The target was a DUF5659 domain-containing protein from Candidatus Roizmanbacteria.

Target sequence: MENTYRTKDLASAAMLIVKGHPMLQMEREAEICFFIFSSEQECERLSDQFFFGEVLVNARDYYEAMNRLKNKIFSYISYGKSHENTHIKQ

Starting nanobody, numbered sequentially along the chain: QVQLVESGGGLVQPGGSLRLSCAASGFTLSDYWMGWFRQDPGKEREFVAALPPGGGGPAYADSVKGRFTISRDNAKNTLYLQMNNPKPEDTAVYYCARVDFSAGRDSDPFKAYWGQGTQVTVSS

Predicted complex (target, then binder):
Amino acid sequence: MENTYRTKDLASAAMLIVKGHPMLQMEREAEICFFIFSSEQECERLSDQFFFGEVLVNARDYYEAMNRLKNKIFSYISYGKSHENTHIKQ
Amino acid sequence: QVQLVESGGGLVQPGGSLRLSCAASGFTLSDYWMGWFRQDPGKEREFVAALPPGGGGPAYADSVKGRFTISRDNAKNTLYLQMNNPKPEDTAVYYCARVDFSAGRDSDPFKAYWGQGTQVTVSS
């Protein structure tokens, strides 16, 4: 079982996608939506670097990743209840 | 206050067409991510279509792709769902939504504002 990184931060999630870490799934826990990635230590390190302004990404790629993420969240909204261990398409 | 009022629901025959409207007030509709959702009794709401602000293109659930079209009229501040070739499984209450997105480690990533819904019934 691979360790996963989870975050509720849209900006970090979009940055991770641009850096080549595809989102595995979305999960809702106690009414909070989380974005789940593999490679826990690498994604955590990148997210911390991003928080401190130490990550550069192509602006167009980031914009497109953010829009795709927002589109995917629309599919997830249909579960606006308690956490499920199933993927967002449920 | 953000208000969304759906209308245009009713009974439609399979293979016919129906256009749903969502009148928005309290905000400029074209500045926000908007969507249509639907719900069968006793089930969770299901995504139907999304329309981003500005010039971005719409997205659709696979079950409606090619049959339904989301659009907006900025002058009327109104969102539409054109339902062509509806099927009995499209029977549901349809909801308009505005979805606000937030970034940041301490923010929830989205918040939705819902209308009251409009019933669409596709006869068999």
């Amino acid at each position: 079982m691979e360790n996963t990184y989870r975050t509720k931060d849209l900006a970090s999630a979009a940055m991770l996608i641009v850096k080549g870490h595809p989102m595995l799934q979305m999960e809702r826990e106690a009414e909070i939506c989380f974005f789940i990635f593999s490679s826990e230590q690498e994604c955590e390190r990148l997210s911390d670097q991003f928080f401190f302004g130490e990550v550069l990404v192509n602006a167009r790629d980031y914009y497109e990743a953010m829009n795709r993420l927002k589109n995917k969240i629309f599919s997830y909204i249909s579960y606006g209840k308690s956490h499920e261990n199933t993927h967002i398409k449920q | 206050q953000v208000q969304l009022v759906e209308s245009g629901g009713g009974l439609v025959q399979p293979g016919g067409s129906l256009r749903l409207s969502c009148a928005a007030s309290g905000f400029t509709l074209s500045d926000y991510w908007m969507g249509w959702f639907r719900q069968d009794p006793g089930k969770e709401r299901e995504f139907v279509a999304a329309l981003p602000p500005g010039g971005g293109g719409p997205a659709y659930a696979d079950s409606v792709k090619g049959r339904f079209t989301i659009s907006r009229d900025n002058a009327k501040n109104t969102l539409y769902l054109q339902m062509n070739n509806p099927k009995p499984e499209d029977t549901a209450v349809y909801y308009c939504a505005r979805v606000d997105f937030s970034a940041g480690r301490d923010s929830d990533p989205f918040k939705a504002y819902w209308g009251q819904g409009t019933q669409v019934t596709v006869s068999s």

All structures and binding effects here were predicted, not measured, and they may be mistaken.

## Trial 1: A103M and S107E

The replacements A103M and S107E, both in the binder's CDR3, were predicted to be harmless but brought no gain, so the starting design stayed. Met103 rested against the target's Ala11 just as alanine had, and Glu107, like serine, only grazed the target's Lys8. Neither the extra length nor the negative charge found a new partner.

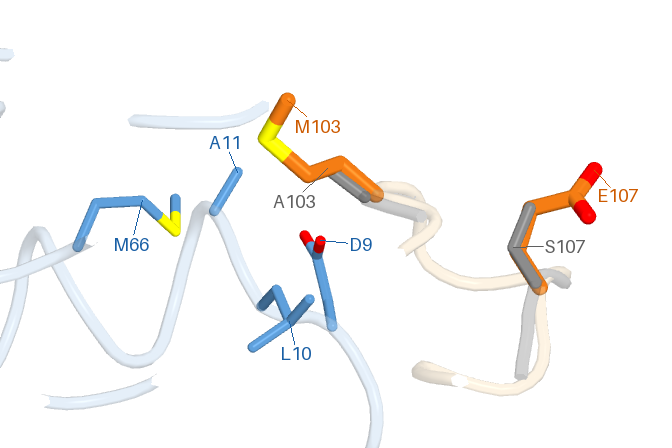
A103M and S107E near the target's Leu10 and Ala11, with old side chains in gray, new ones in orange and target residues in blue. In every panel, a dashed line is a polar contact in that particular model; the text goes by what most predictions agree on, which may be fewer bonds.

## Trial 2: S102Y and A103G

Together, S102Y and A103G in CDR3 were predicted to weaken binding. Tyr102 made no more of the target's Leu10 than serine had. Gly103 gave up the contact with the target's Ala11 and merely brushed Asp9. Losing that small nonpolar contact was a plausible cost, though the tyrosine could have contributed.

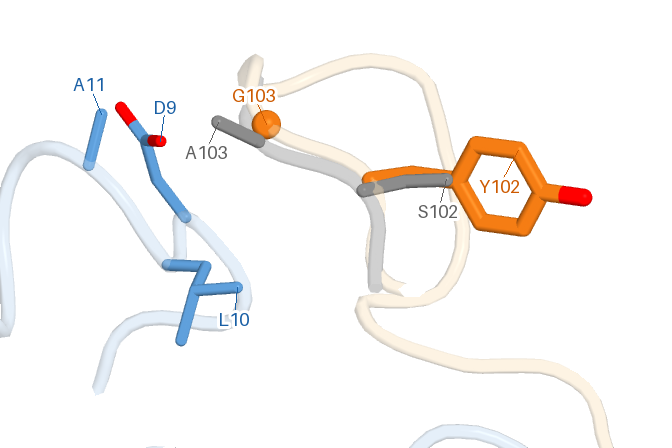
S102Y and A103G beside the target's Asp9, Leu10 and Ala11.

## Trial 3: F110L

F110L, alone in CDR3, came out far behind in the prediction. The binder's Phe110 had lain against the target's Cys33, Ile73 and Ile77, and with leucine the binder could not be placed reliably. Leucine is also hydrophobic, so this patch seemed to need the size or flat face of a ring.

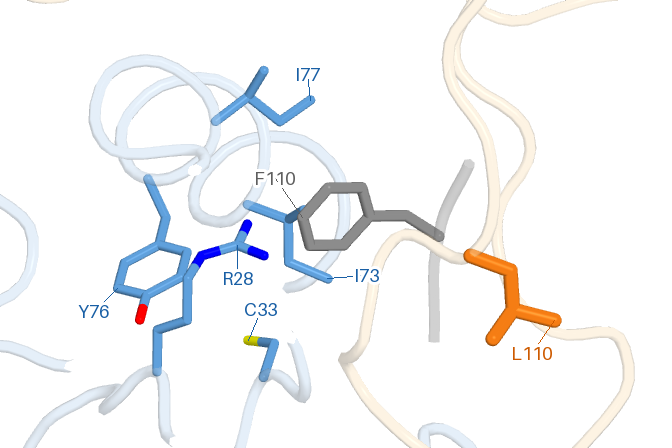
F110L laid onto the earlier design's pose, near the target's Cys33, Ile73 and Ile77.

## Trial 4: W33Q

The CDR1 replacement W33Q was predicted to be very harmful. The binder's Trp33 had covered Asn67, Lys70, Asn71 and Phe74 along a target helix, and the glutamine variant had no dependable binding position. A smaller, flexible, polar side chain probably could not substitute for that broad surface.

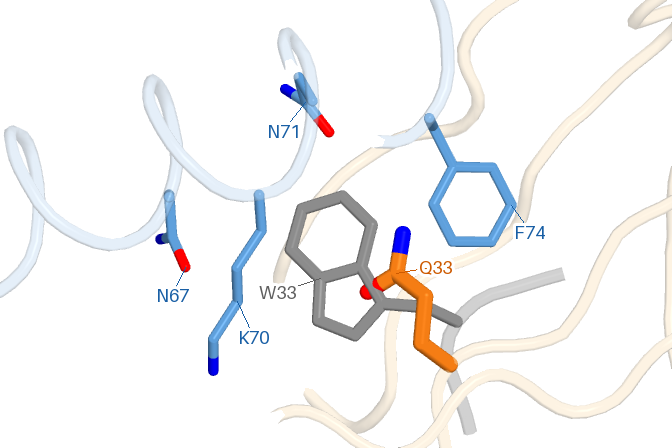
W33Q with the target's Asn67, Lys70, Asn71 and Phe74.

## Trial 5: D108S and F110L

Pairing D108S with F110L in CDR3 was predicted to weaken binding severely. The binder's Asp108 had only skimmed the target's Lys8 and Ile32, while Phe110 had held the hydrophobic patch, and again no trustworthy complex emerged. F110L had done as much alone, so little could be learned about Ser108.

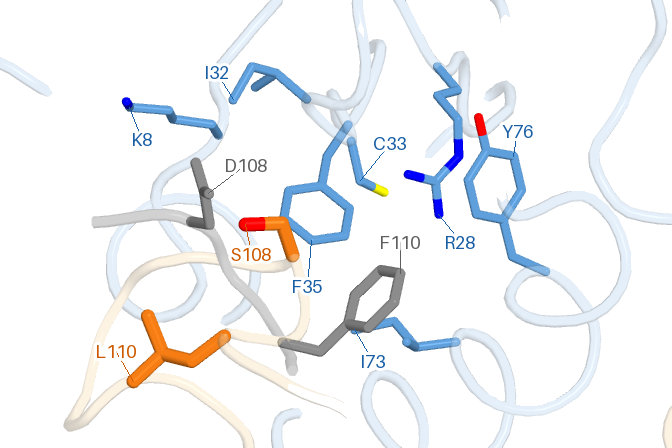
D108S and F110L laid onto the earlier design's pose, near the target's Lys8, Ile32, Cys33 and Ile73.

## Trial 6: A50P and F110Y

With A50P in CDR2 and F110Y in CDR3, the binder came out ahead in the prediction and became the best design so far. Pro50 met the target's Phe74 as alanine had, and Tyr110 kept phenylalanine's contacts with the target's Cys33, Ile73 and Ile77. These unchanged partners did not explain the gain. Proline restrains the backbone, and tyrosine adds a hydroxyl to the ring, so either might have helped.

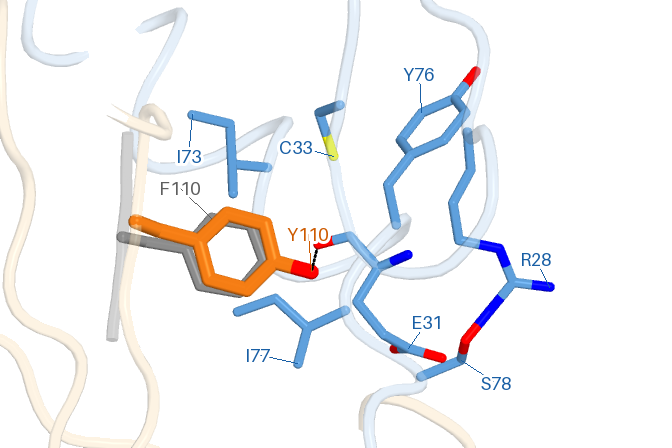
F110Y among the target's Glu31, Cys33, Ile73 and Ile77.

## Trial 7: P109Q

P109Q, in CDR3, was predicted to strengthen binding and was carried forward. The binder's Pro109 had leaned on the target's Cys33 and Phe35. Gln109 instead hydrogen-bonded to the backbone of the target's Lys8 and Cys33, while lying against Ile32, Cys33 and Ile73. Its amide can donate and accept hydrogen bonds, which probably suited that exposed backbone.

Nearby, the binder's Ser107 gained a backbone hydrogen bond to the target's Lys8, and Tyr110 came against the target's Glu31. The gains apparently outweighed a lost salt bridge between the binder's Asp108 and the target's Lys8.

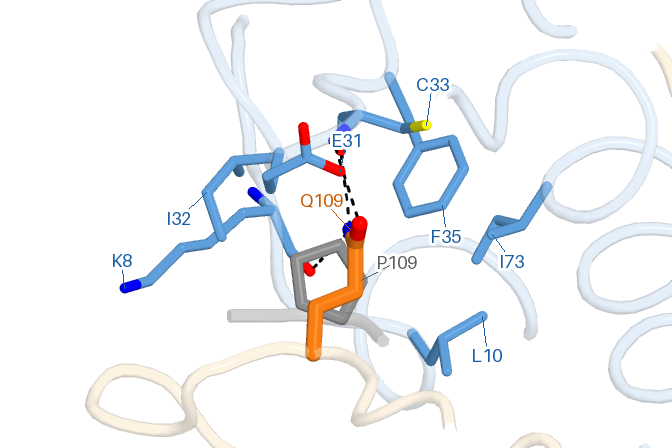
P109Q with the target's Lys8, Ile32, Cys33, Phe35 and Ile73.

## Trial 8: S107L and Y110V

The CDR3 pair S107L and Y110V fell far behind the best design so far in the prediction. Leu107 preserved the backbone hydrogen bond to the target's Lys8. Tyr110, however, had been hydrogen-bonding to the side chain and backbone of the target's Glu31 and covering Ile73 and Ile77, whereas valine scarcely reached Ile77. The missing ring was the likelier cause.

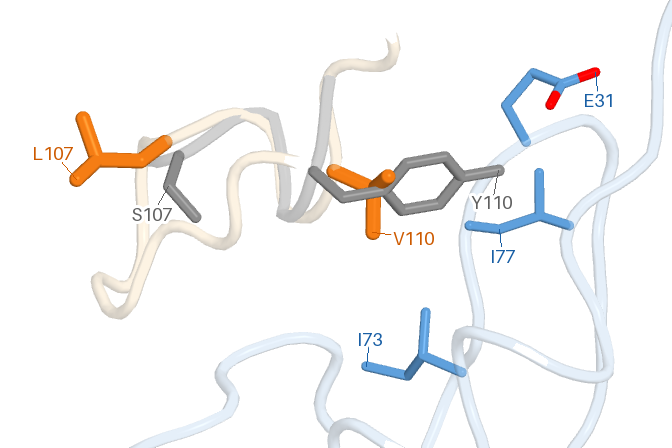
S107L and Y110V, shown with the target's Glu31, Ile73 and Ile77.

## Trial 9: P50A and A103G

Reverting CDR2 with P50A while making A103G in CDR3 was predicted to be harmful. Ala50 still met the target's Phe74, but Gly103 had only a faint touch on the target's Ala11 and Asp9. A new contact between the binder's Trp114 and the target's His83 did not compensate. Glycine at 103 had again accompanied a setback, although losing proline may also have mattered.

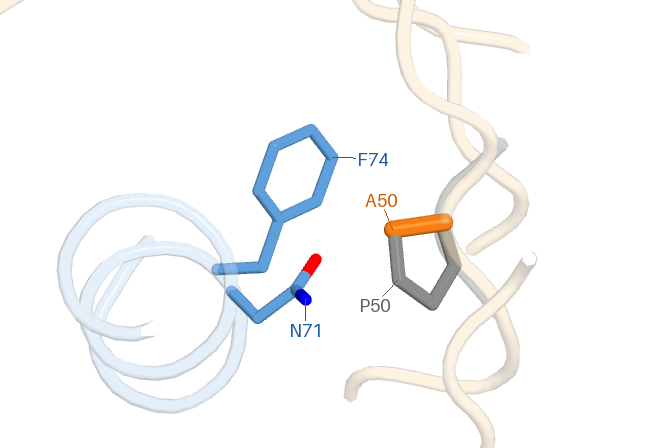
P50A beside the target's Asn71 and Phe74.

## Trial 10: G104K

G104K, in CDR3, was predicted to weaken binding. The binder's Gly104 had made a backbone hydrogen bond to the target's Asp9, but lysine held no lasting contact, despite its opposite charge. The binder shifted, its Arg105 traded a salt bridge with the target's Asp48 for one with Asp9, and hydrogen bonds from Ser107 to the target's Lys8 and from Tyr110 to the target's Glu31 backbone disappeared. The loop probably needed glycine's small size or backbone freedom.

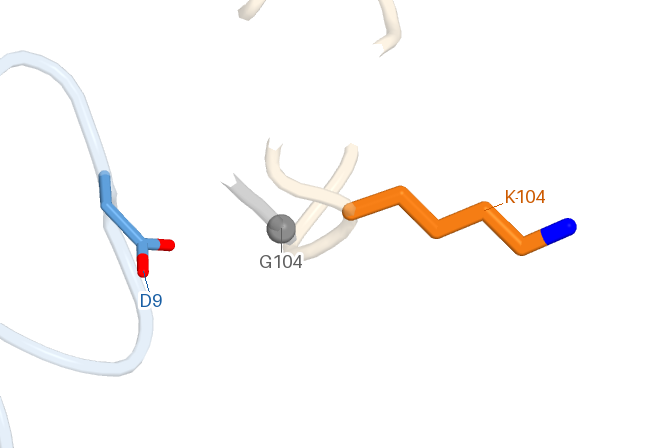
G104K and the target's Asp9.

## Trial 11: G104L and S107T

Combining G104L and S107T in CDR3 was predicted to do great harm. Thr107 retained the backbone hydrogen bond to the target's Lys8, but Leu104 lost the one to the target's Asp9, and the binder's Tyr110 let go of the target's Glu31 backbone. Charged and nonpolar side chains at 104 had now both broken the same bonds, suggesting that bulk was the problem.

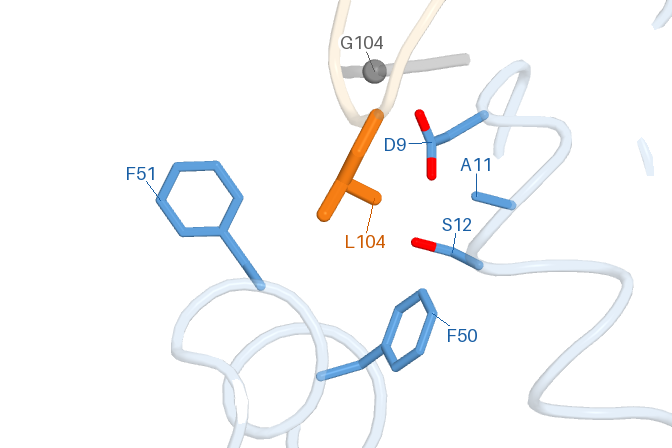
G104L near the target's Asp9, Ala11 and Phe51.

## Trial 12: P50G and A103L

The prediction put P50G in CDR2, together with A103L in CDR3, behind the best design so far. Leu103 reached beyond the target's Ala11 to Leu10 and Met66. Gly50, however, nearly lost the target's Phe74, and the binder's framework Phe37 lost it altogether. Uncovering that ring may have cost more than leucine added, though neither replacement was tried alone.

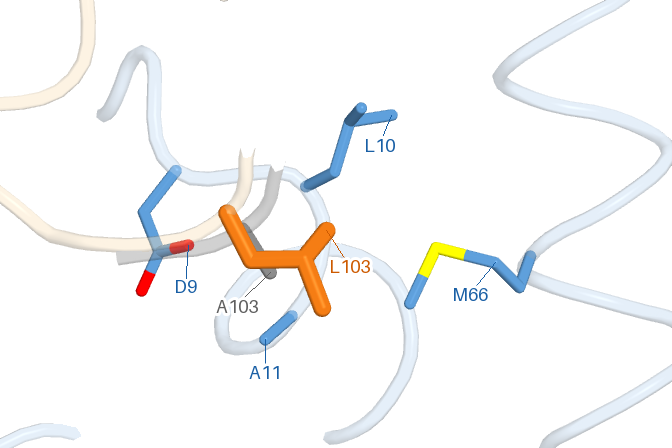
A103L with the target's Leu10, Ala11 and Met66.

## Trial 13: D108S and Y110K

D108S with Y110K, both in CDR3, was predicted to weaken binding sharply. The binder's Asp108 had hardly engaged the target's Ile32, while Tyr110 had spanned Glu31, Ile73 and Ile77. The variant's placement was uncertain. Lysine might in principle pair with the target's Glu31, but it was probably a poor cover for the isoleucines.

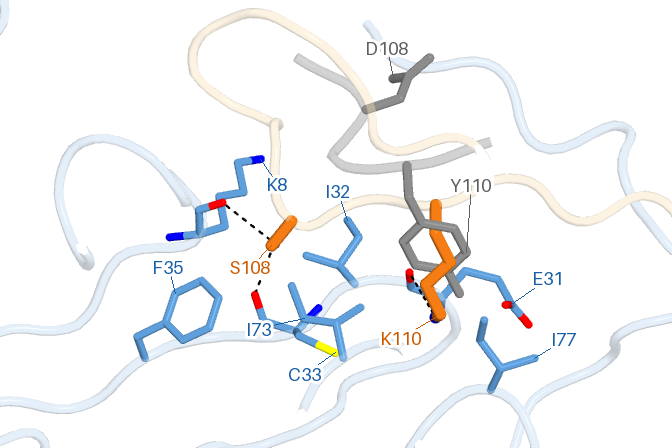
D108S and Y110K near the target's Glu31, Ile32, Ile73 and Ile77.

## Trial 14: Q109P and Y110L

A design carrying Q109P and Y110L in CDR3 came out far behind in the prediction. Pro109 lost the hydrogen bonds to the target's backbone and touched only Ile32, while Leu110 kept only the target's Ile77. The binder's Ser107 also lost its bond to the target's Lys8. Earlier trials had favored glutamine at 109 and a ring at 110, so both losses probably counted.

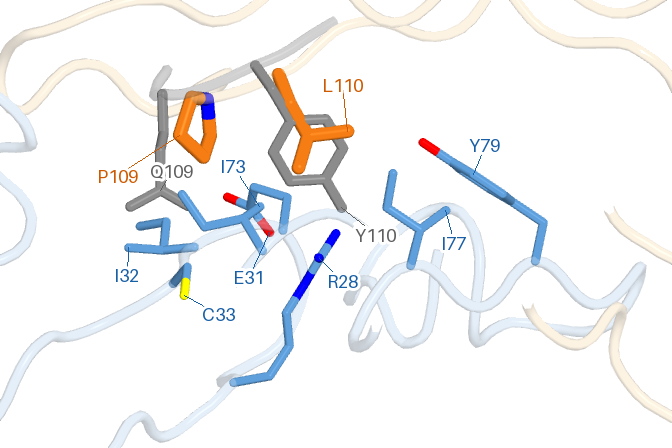
Q109P and Y110L with the target's Glu31, Ile32, Cys33, Ile73 and Ile77.

## Trial 15: F101Y and A103V

The CDR3 replacements F101Y and A103V were predicted to be helpful, and both were kept. Like phenylalanine, Tyr101 lay against the target's Leu10, Lys70 and Ile73, and it added a hydrogen bond to the Lys70 backbone. Val103 maintained the contact with the target's Ala11. The binder shifted, and both its residue 101 and Trp33 left the target's Phe74. The new hydrogen bond was an appealing explanation, but valine's share could not be separated.

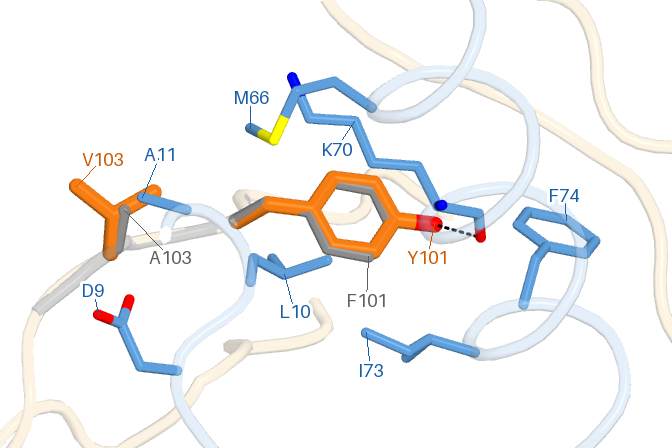
F101Y and A103V with the target's Leu10, Ala11, Lys70, Ile73 and Phe74.

## Trial 16: R105L and S107D

R105L and S107D, in CDR3, were together predicted to be harmful. The binder's Arg105 had formed a salt bridge with the target's Asp48, hydrogen-bonded to the Ser47 backbone and rested on Phe51. Uncharged leucine kept none of this, and Asp107 lost the backbone bond to the target's Lys8, which both new residues only grazed. As the binder moved, its Gln109 left the target's Ile32 and its Tyr110 lost the bond to the target's Glu31 backbone. Either replacement could have driven the decline.

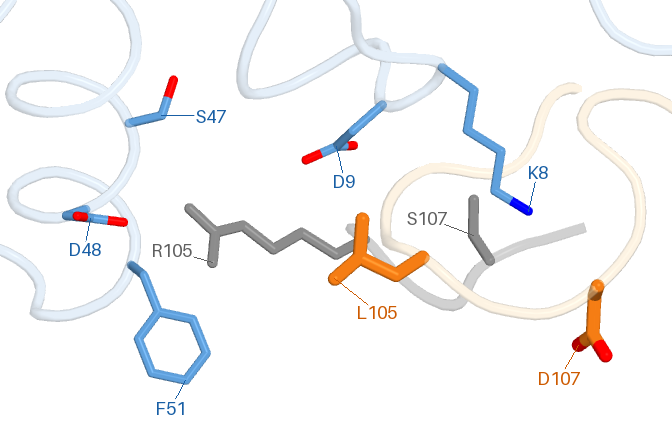
R105L and S107D near the target's Lys8, Ser47, Asp48 and Phe51.

## What the predictions favored

The overall best design came from trial 15 and carried A50P, F101Y, A103V, P109Q and F110Y. It came out far ahead of the start in the prediction, with a confidently modelled interface.

Final sequence: QVQLVESGGGLVQPGGSLRLSCAASGFTLSDYWMGWFRQDPGKEREFVAPLPPGGGGPAYADSVKGRFTISRDNAKNTLYLQMNNPKPEDTAVYYCARVDYSVGRDSDQYKAYWGQGTQVTVSS

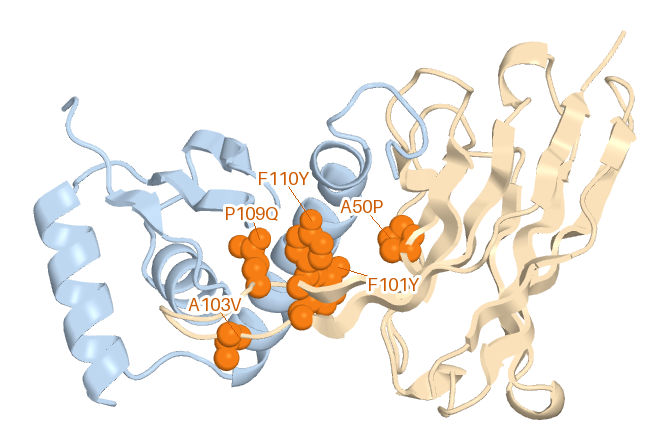
The final complex, with the target in pale blue, the binder in pale orange and side chains that differ from the start as orange spheres.

The predictions favored broad, mostly aromatic cover for the target's helical face. Binder Trp33 covered Asn67, Lys70 and Asn71, while Phe37, Phe47, Pro50 and Val99 surrounded the target's Phe74. The binder needed a ring at 110 over the target's Ile73 and Ile77, and the best design used tyrosines at both 101 and 110, combining packing with hydrogen bonds to the target's backbone.

Around that core, the predictions favored binder Gln109 for the target's Lys8 and Cys33 backbone, Gly104 beside the target's Asp9 and, less certainly, Arg105 against the target's Asp48 and a small nonpolar side chain at 103 on the target's Ala11. They argued most clearly against removing the rings at binder positions 33 or 110 and adding bulk at 104, and more tentatively against glycine at 50 or 103.